# Side-chain changes in an antibody Fv directed at UPF0125 protein CGU29_11225

The surface covered by the binder is made largely of β-strands, where hydrophobic side chains lie among charged ones, with loops at the margins. It belongs to UPF0125 protein CGU29_11225 from Pseudomonadota, and the sequence used may be one domain of that protein. All structures and binding outcomes described here come from computation, and none has been measured.

Target sequence: MKIEVIYAGRQRQAIVAVNVEDDASIEAAIRKSGILQQFPEIDLASQKVGIFGKPKPLDTLLKAGDRIEIYRPAMAGARKRSGGDEADSE

Starting Fv: VH: EVQLVESGGGLVQPGRSLRLSCAASGFTFSDNNMHWARQVPGKGLEWVSGIQSEGGSTEYADSVKGRFAMSRDNAKNSLYLEMNSLRTEDTALYYCAKEILVTTNSLQYGLDVWGQGTTVTVSS VL: DIQMTQSPSSLSASVGDRVTITCRASQSVLILLSWYQQKPGKAPKLLINSISNLQSGVPPWFSGSGSGTDFTLTISSLQPEDFATYYCQQSRLRRWTFGQGTKVEIK

In silico complex, binder last:
Amino acid sequence: MKIEVIYAGRQRQAIVAVNVEDDASIEAAIRKSGILQQFPEIDLASQKVGIFGKPKPLDTLLKAGDRIEIYRPAMAGARKRSGGDEADSE
Amino acid sequence: EVQLVESGGGLVQPGRSLRLSCAASGFTFSDNNMHWARQVPGKGLEWVSGIQSEGGSTEYADSVKGRFAMSRDNAKNSLYLEMNSLRTEDTALYYCAKEILVTTNSLQYGLDVWGQGTTVTVSS
Amino acid sequence: DIQMTQSPSSLSASVGDRVTITCRASQSVLILLSWYQQKPGKAPKLLINSISNLQSGVPPWFSGSGSGTDFTLTISSLQPEDFATYYCQQSRLRRWTFGQGTKVEIK
Repeated sequence: MKIEVIYAGRQRQAIVAVNVEDDASIEAAIRKSGILQQFPEIDLASQKVGIFGKPKPLDTLLKAGDRIEIYRPAMAGARKRSGGDEADSE
Repeated sequence: EVQLVESGGGLVQPGRSLRLSCAASGFTFSDNNMHWARQVPGKGLEWVSGIQSEGGSTEYADSVKGRFAMSRDNAKNSLYLEMNSLRTEDTALYYCAKEILVTTNSLQYGLDVWGQGTTVTVSS
Repeated sequence: DIQMTQSPSSLSASVGDRVTITCRASQSVLILLSWYQQKPGKAPKLLINSISNLQSGVPPWFSGSGSGTDFTLTISSLQPEDFATYYCQQSRLRRWTFGQGTKVEIK
């Protein structure tokens, strides 16, 4: 099945397509997509991921036509001061 | 070369049903996500529904969910919109539209091919 | 759902003017923001996707910019053929939404 992966960094953004097995997880699709090699700054241990704007665990099983979103790291504390800047990353 | 042609519009009374069709040509229909959009004359565009190429999953605008049913027939290169319990607010020009096929490292999204539309008038 | 709000709703400008149209999303749409042009009696035409990516055949005096929730379509030198209504549209969520449109009239 074809899955799309979007990286939503502050300065760099990319969209890639990847074909995965029907029982693939979010993590499996991200790793197969090549996006981690293209953007070495991505660290799945510290960065949230989601599907169509909803945060999801890395072991979430995918459905055909899903688009995975890789979010930038959250900025602790800045949310209360700047109002919503980190909230719009999803 | 790429074409979408809508049909099935007309004048109907509130509460009645219509089925719209869209004939596609010039591209591999089965590879593309497809959409319906509508426009009240003199007003803005409204997205109505989408259907995925794989799995046939559908999504609808809140204003039509539960009343409209979108489907596709890949063997006939055809897209359908079954409109039930029609309301005067559904009066519009209805467009069939093709979503861009995302490939490797493409920054390509959106509705790149549109039909000319078919008019639905819901009136007493 | 994500609401898309355009400003202004309409404007009048002369040939050669620089025109800017803004689009604000009620929540982040990442880079999944497109602009469409619609001339009277015609179907919409995709101009720009992914904020700033011009489609083939779109004149070079069109550009797009912005990020997250705030986006701008710029016509650097308005031409007579650019009289049209312009729509922004988000494709981040499963339910897509258009802005209400901006009508550009030639003075």

Binder residues carry H: or L: for the heavy or light chain and are numbered sequentially along each chain; target residues have no prefix. Each variant is made from, and compared with, the template, meaning the best design so far.

## L:Leu30→Phe

L:Leu30, in CDR-L1, rests against Ile6, Ala8 and Glu69. With phenylalanine here, the variant is a much poorer predicted binder. The Fv adopts a different pose, with the ring against Ile6, Gln13, Ala14 and Ile15, which suggests that it is too bulky for the leucine's site.

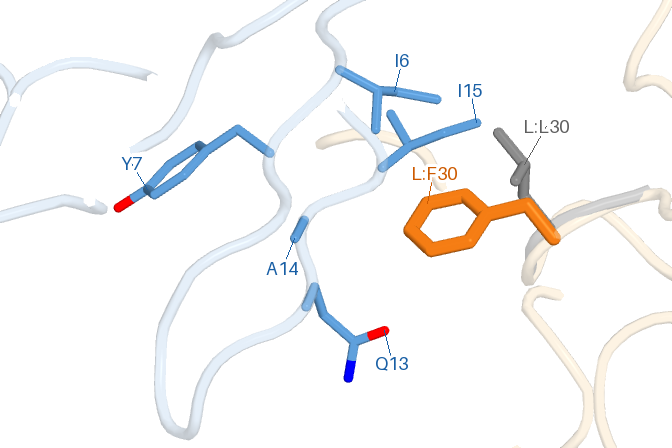
L:Leu30→Phe with Ile6, Tyr7, Gln13, Ala14 and Ile15, showing the old side chain in gray, the new one in orange and target residues in blue. Throughout, dashed lines are the polar contacts of just the one model drawn; the text goes by what most predictions agree on, which may be fewer bonds.

## H:Asn105→Tyr

In CDR-H3, H:Asn105 only grazes Ile15, Val16 and Gln38. Tyrosine makes a far poorer predicted binder. No reliable pose emerges, possibly because a large, rigid ring cannot fit between the loop and the target.

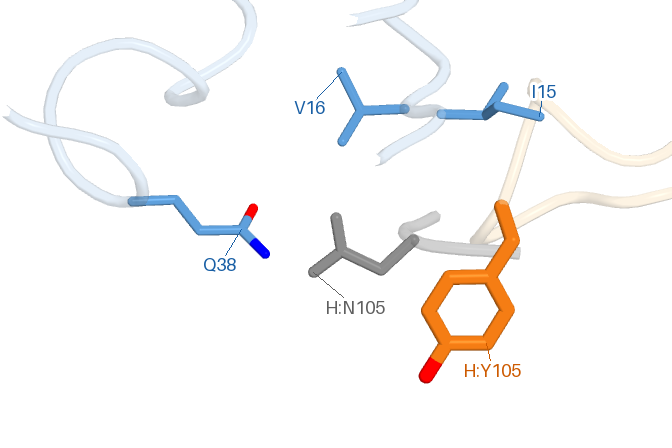
H:Asn105→Tyr superposed on the template's pose, with Ile15, Val16 and Gln38.

## L:Ser91→Thr

L:Ser91 of CDR-L3 hydrogen-bonds to Arg67 through its backbone. The threonine variant is a poorer predicted binder. That bond survives and H:Tyr109 gains contact with Arg67, so the contacts do not explain the decline.

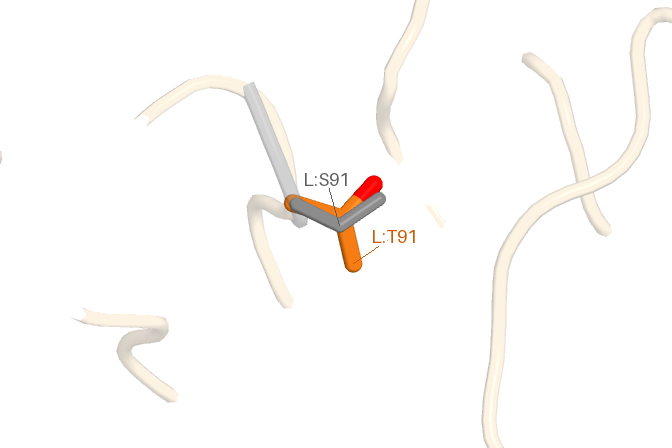
Close-up of L:Ser91→Thr.

## H:Tyr109→Met and L:Leu30→Arg

H:Tyr109 hydrogen-bonds to Glu4 and lies against Ile15, while L:Leu30 meets Ile6, Ala8 and Glu69. Changing both yields a much poorer predicted binder, with no dependable pose. Arginine may be ill suited to the leucine's partly hydrophobic site, but the two effects cannot be separated.

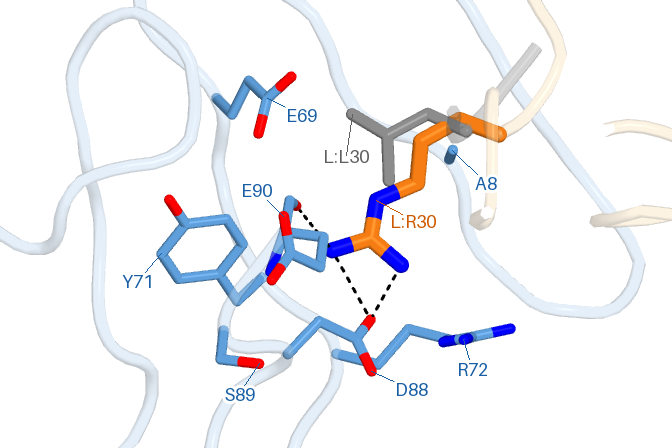
L:Leu30→Arg with Ala8, Glu69, Tyr71, Arg72 and target residues Asp88 to Glu90.

## L:Leu32→Gly

L:Leu32 sits against Ile6 and Arg67. Removing its side chain leaves a far poorer predicted binder that cannot be placed with confidence. Glycine probably both uncovers Ile6 and loosens CDR-L1.

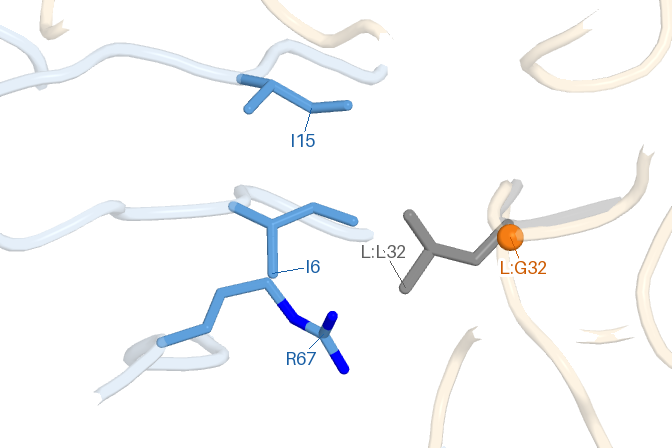
L:Leu32→Gly superposed on the template's pose, with Ile6, Ile15 and Arg67.

## H:Tyr109→Arg

Arginine replaces the tyrosine that contacts Glu4 and Ile15. As a predicted binder, this variant is about level with the template, which is retained. The arginine forms a salt bridge with Glu4 and still touches Ile15, but it also approaches the positive Arg67. Attraction and repulsion may roughly cancel.

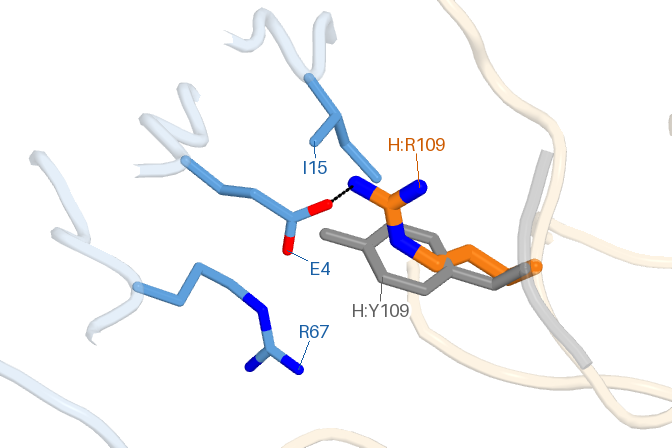
H:Tyr109→Arg with Glu4, Ile15 and Arg67.

## L:Ile31→Phe

L:Ile31 contacts Ile6, Gln13 and Ile15. Phenylalanine gives a better predicted binder, and the variant becomes the template. The ring keeps those partners and reaches Ala8, while L:Leu30 gives up Ile6 and H:Val102 gains Ile15 and Val16. A broad, flat side chain seems to cover this largely nonpolar face more fully.

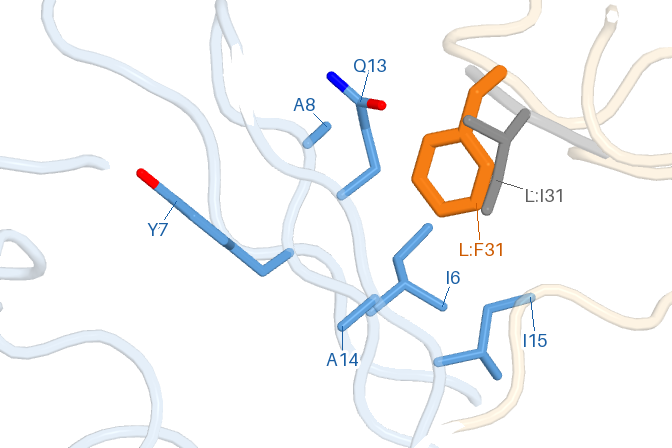
L:Ile31→Phe with Ile6, Tyr7, Ala8, Gln13, Ala14 and Ile15.

## H:Asn105→Val

In the new template, H:Asn105 hydrogen-bonds to Gln38. The valine variant is a better predicted binder and is carried forward. Valine nestles against Val16, Gln38 and Phe39, and H:Thr103 gains a backbone-to-backbone hydrogen bond with Ala17. Compact and suited to extended backbones, valine plausibly fills a hydrophobic niche too tight for tyrosine while aligning the loop with the target strand.

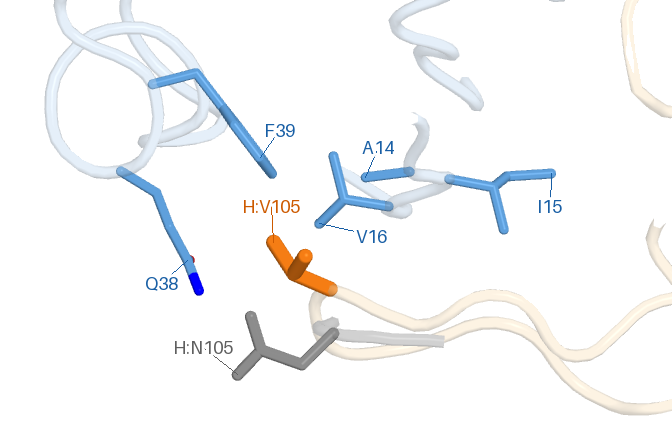
H:Asn105→Val with Ala14, Ile15, Val16, Gln38 and Phe39.

## H:Leu101→Glu

H:Leu101 makes only glancing contact with Lys2. Glutamate produces neither a better nor a poorer predicted binder to any clear degree, so leucine stays. The contact remains marginal and no salt bridge forms; merely lying near an opposite charge appears to offer little.

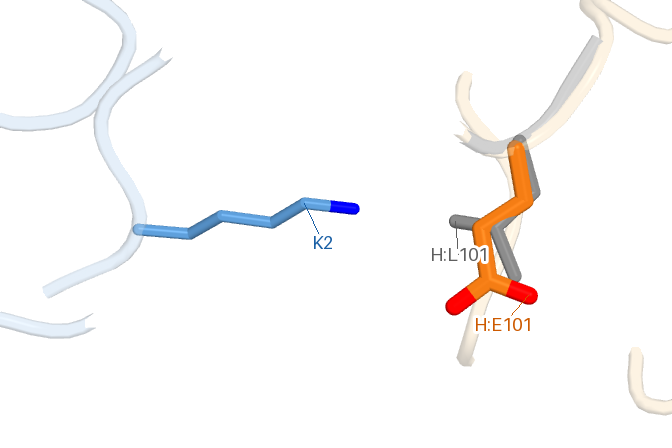
H:Leu101→Glu with Lys2.

## H:Thr103→Ile

H:Thr103 pairs its backbone with that of Ala17. With isoleucine, the Fv is a much poorer predicted binder. The residue has no stable target contact and the pose shifts: H:Leu107 engages Glu4 and Ile15, while CDR-H2 loses its contacts with Gly65 and Lys2. Since both side chains are β-branched, threonine's hydroxyl or smaller size may be what supports the loop's shape.

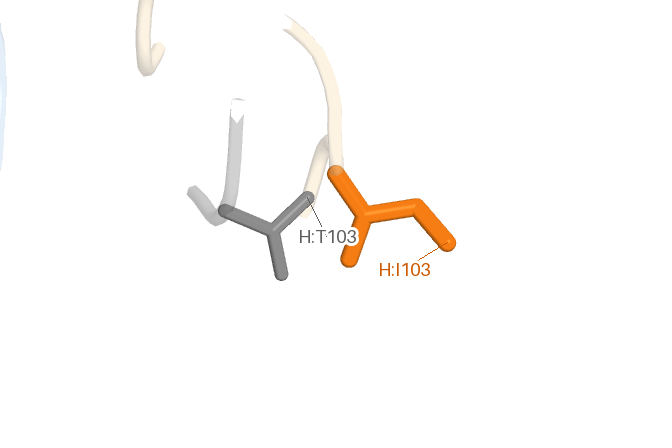
H:Thr103→Ile, with the two binders superposed.

## H:Val105→Gly

Glycine replaces the valine lying against Val16, Gln38 and Phe39. The result is a poorer predicted binder. Glycine merely brushes Ile15, H:Val102 loses Val16 and Ala17, and the H:Thr103 bond to Ala17 disappears. New contacts from H:Thr104 and H:Leu107 apparently do not compensate, supporting the idea that valine anchors the loop.

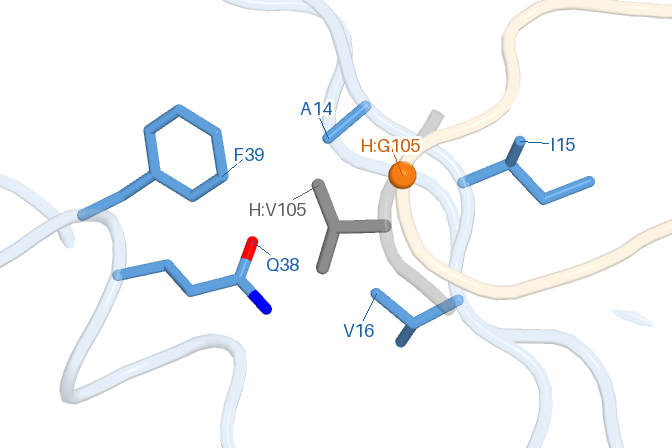
H:Val105→Gly with Ala14, Ile15, Val16, Gln38 and Phe39.

## L:Leu30→Asn

L:Leu30 now touches Ala8 and Glu69. Asparagine, similar in size but polar, gives a far poorer predicted binder whose pose is uncertain. Taken with the phenylalanine result, this suggests that the site depends on both nonpolar character and shape.

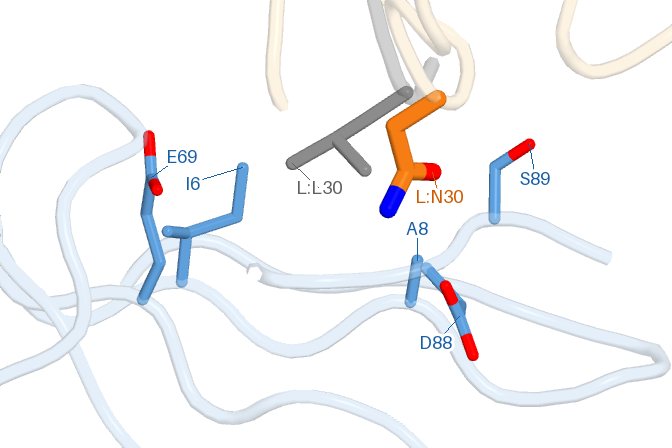
L:Leu30→Asn with Ile6, Ala8, Glu69, Asp88 and Ser89.

## H:Gln52→Asn and H:Tyr109→Leu

H:Gln52, in CDR-H2, touches Gly65 and hydrogen-bonds to its backbone. H:Tyr109, in this template, contacts Ile15 and hydrogen-bonds to Arg67. The double variant is a better predicted binder and takes over as the template. Yet the asparagine only skims Ala64 and Gly65, the leucine has no lasting target contact, and H:Val102 loses its backbone bond to Lys2. The contacts do not account for the gain. Smaller side chains may let the Fv settle more comfortably, but neither change can be credited alone.

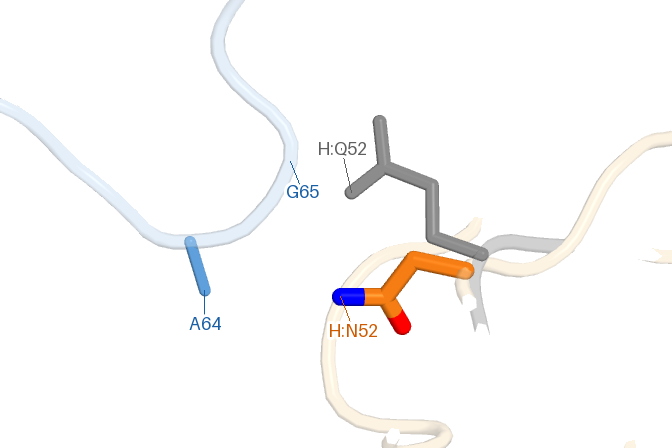
H:Gln52→Asn with Ala64 and Gly65.

## H:Asn33→Leu and H:Leu101→His

H:Asn33 of CDR-H1 lightly touches Glu4, as H:Leu101 does Lys2. Together, the changes make a much poorer predicted binder. Histidine hydrogen-bonds to Lys2, and the new leucine makes no steady contact. Despite some added contacts elsewhere, H:Val102 and H:Thr103 both let go of Ala17, and L:Phe31 trades Ala14 for Ile15. Disturbed strand pairing may outweigh the new bond, though either change could be responsible.

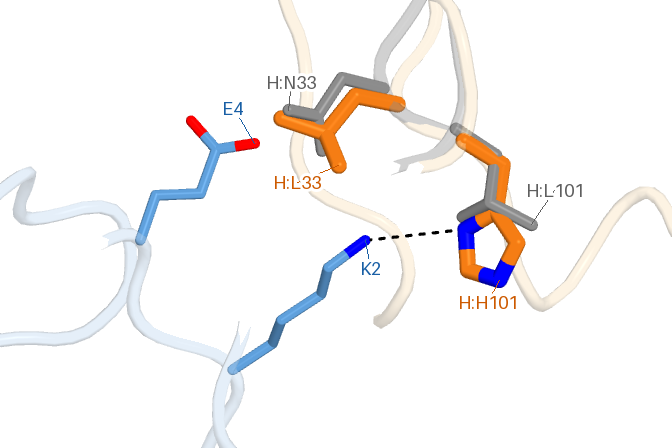
H:Asn33→Leu and H:Leu101→His with Lys2 and Glu4.

## H:Val102→Trp

H:Val102 lies along Ile15, Val16 and Ala17. The tryptophan variant is a poorer predicted binder and is not kept. Its ring retains these partners and adds Glu4, but the H:Thr103 bond to Ala17 is lost, and L:Phe31 again moves from Ala14 to Ile15. The extra bulk probably pushes the loop out of alignment with the strand.

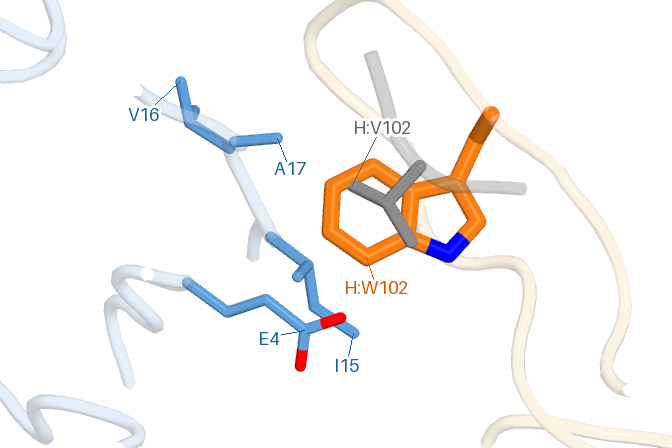
H:Val102→Trp with Glu4, Ile15, Val16 and Ala17.

## The final design and what the target favors

The best design carries L:Ile31→Phe, H:Asn105→Val, H:Gln52→Asn and H:Tyr109→Leu. It is a far better predicted binder than the starting Fv, and its interface is modelled with confidence.

Final Fv: VH: EVQLVESGGGLVQPGRSLRLSCAASGFTFSDNNMHWARQVPGKGLEWVSGINSEGGSTEYADSVKGRFAMSRDNAKNSLYLEMNSLRTEDTALYYCAKEILVTTVSLQLGLDVWGQGTTVTVSS VL: DIQMTQSPSSLSASVGDRVTITCRASQSVLFLLSWYQQKPGKAPKLLINSISNLQSGVPPWFSGSGSGTDFTLTISSLQPEDFATYYCQQSRLRRWTFGQGTKVEIK

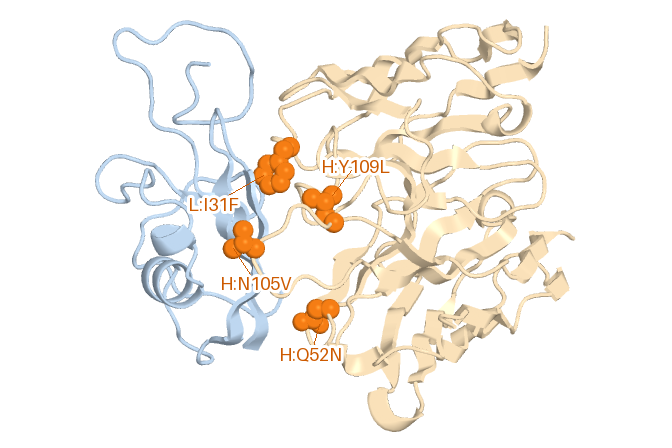
The whole final complex, with the target in pale blue, the binder in pale orange and side chains that differ from the start as orange spheres.

The predictions favor a CDR-H3 that runs alongside the target strand from Ile15 to Ala17, with backbone hydrogen bonds from H:Ser106 to Ile15 and from H:Thr103 to Ala17. Threonine is preferred to isoleucine at H:103. Compact hydrophobic side chains flank it: valine at H:102 against the strand, and valine at H:105 against Val16 and Phe39.

On the light chain, the predictions favor nonpolar cover of the face around Ile6 and Ala8, with an aromatic ring at L:31 between leucines at L:30 and L:32. CDR-L3 supplies polar contacts: the backbones of L:Ser91 and L:Arg92 bond to Arg67, while L:Arg92 and L:Arg94 form salt bridges with Glu69 and Asp66, respectively. Those arginines are never varied, so their contribution is inferred from the structure alone, as is that of the H:Glu54 bond to the Lys2 backbone. Asparagine at H:52 and leucine at H:109 are favored as a pair.

The changes to avoid, by these predictions, are large rings at L:30, H:102 or H:105, a polar residue at L:30, glycine at L:32 or H:105, and threonine at L:91. Charges introduced near Lys2 or Glu4 bring no clear benefit, and new contacts do not appear to repay the loss of backbone pairing at Ala17.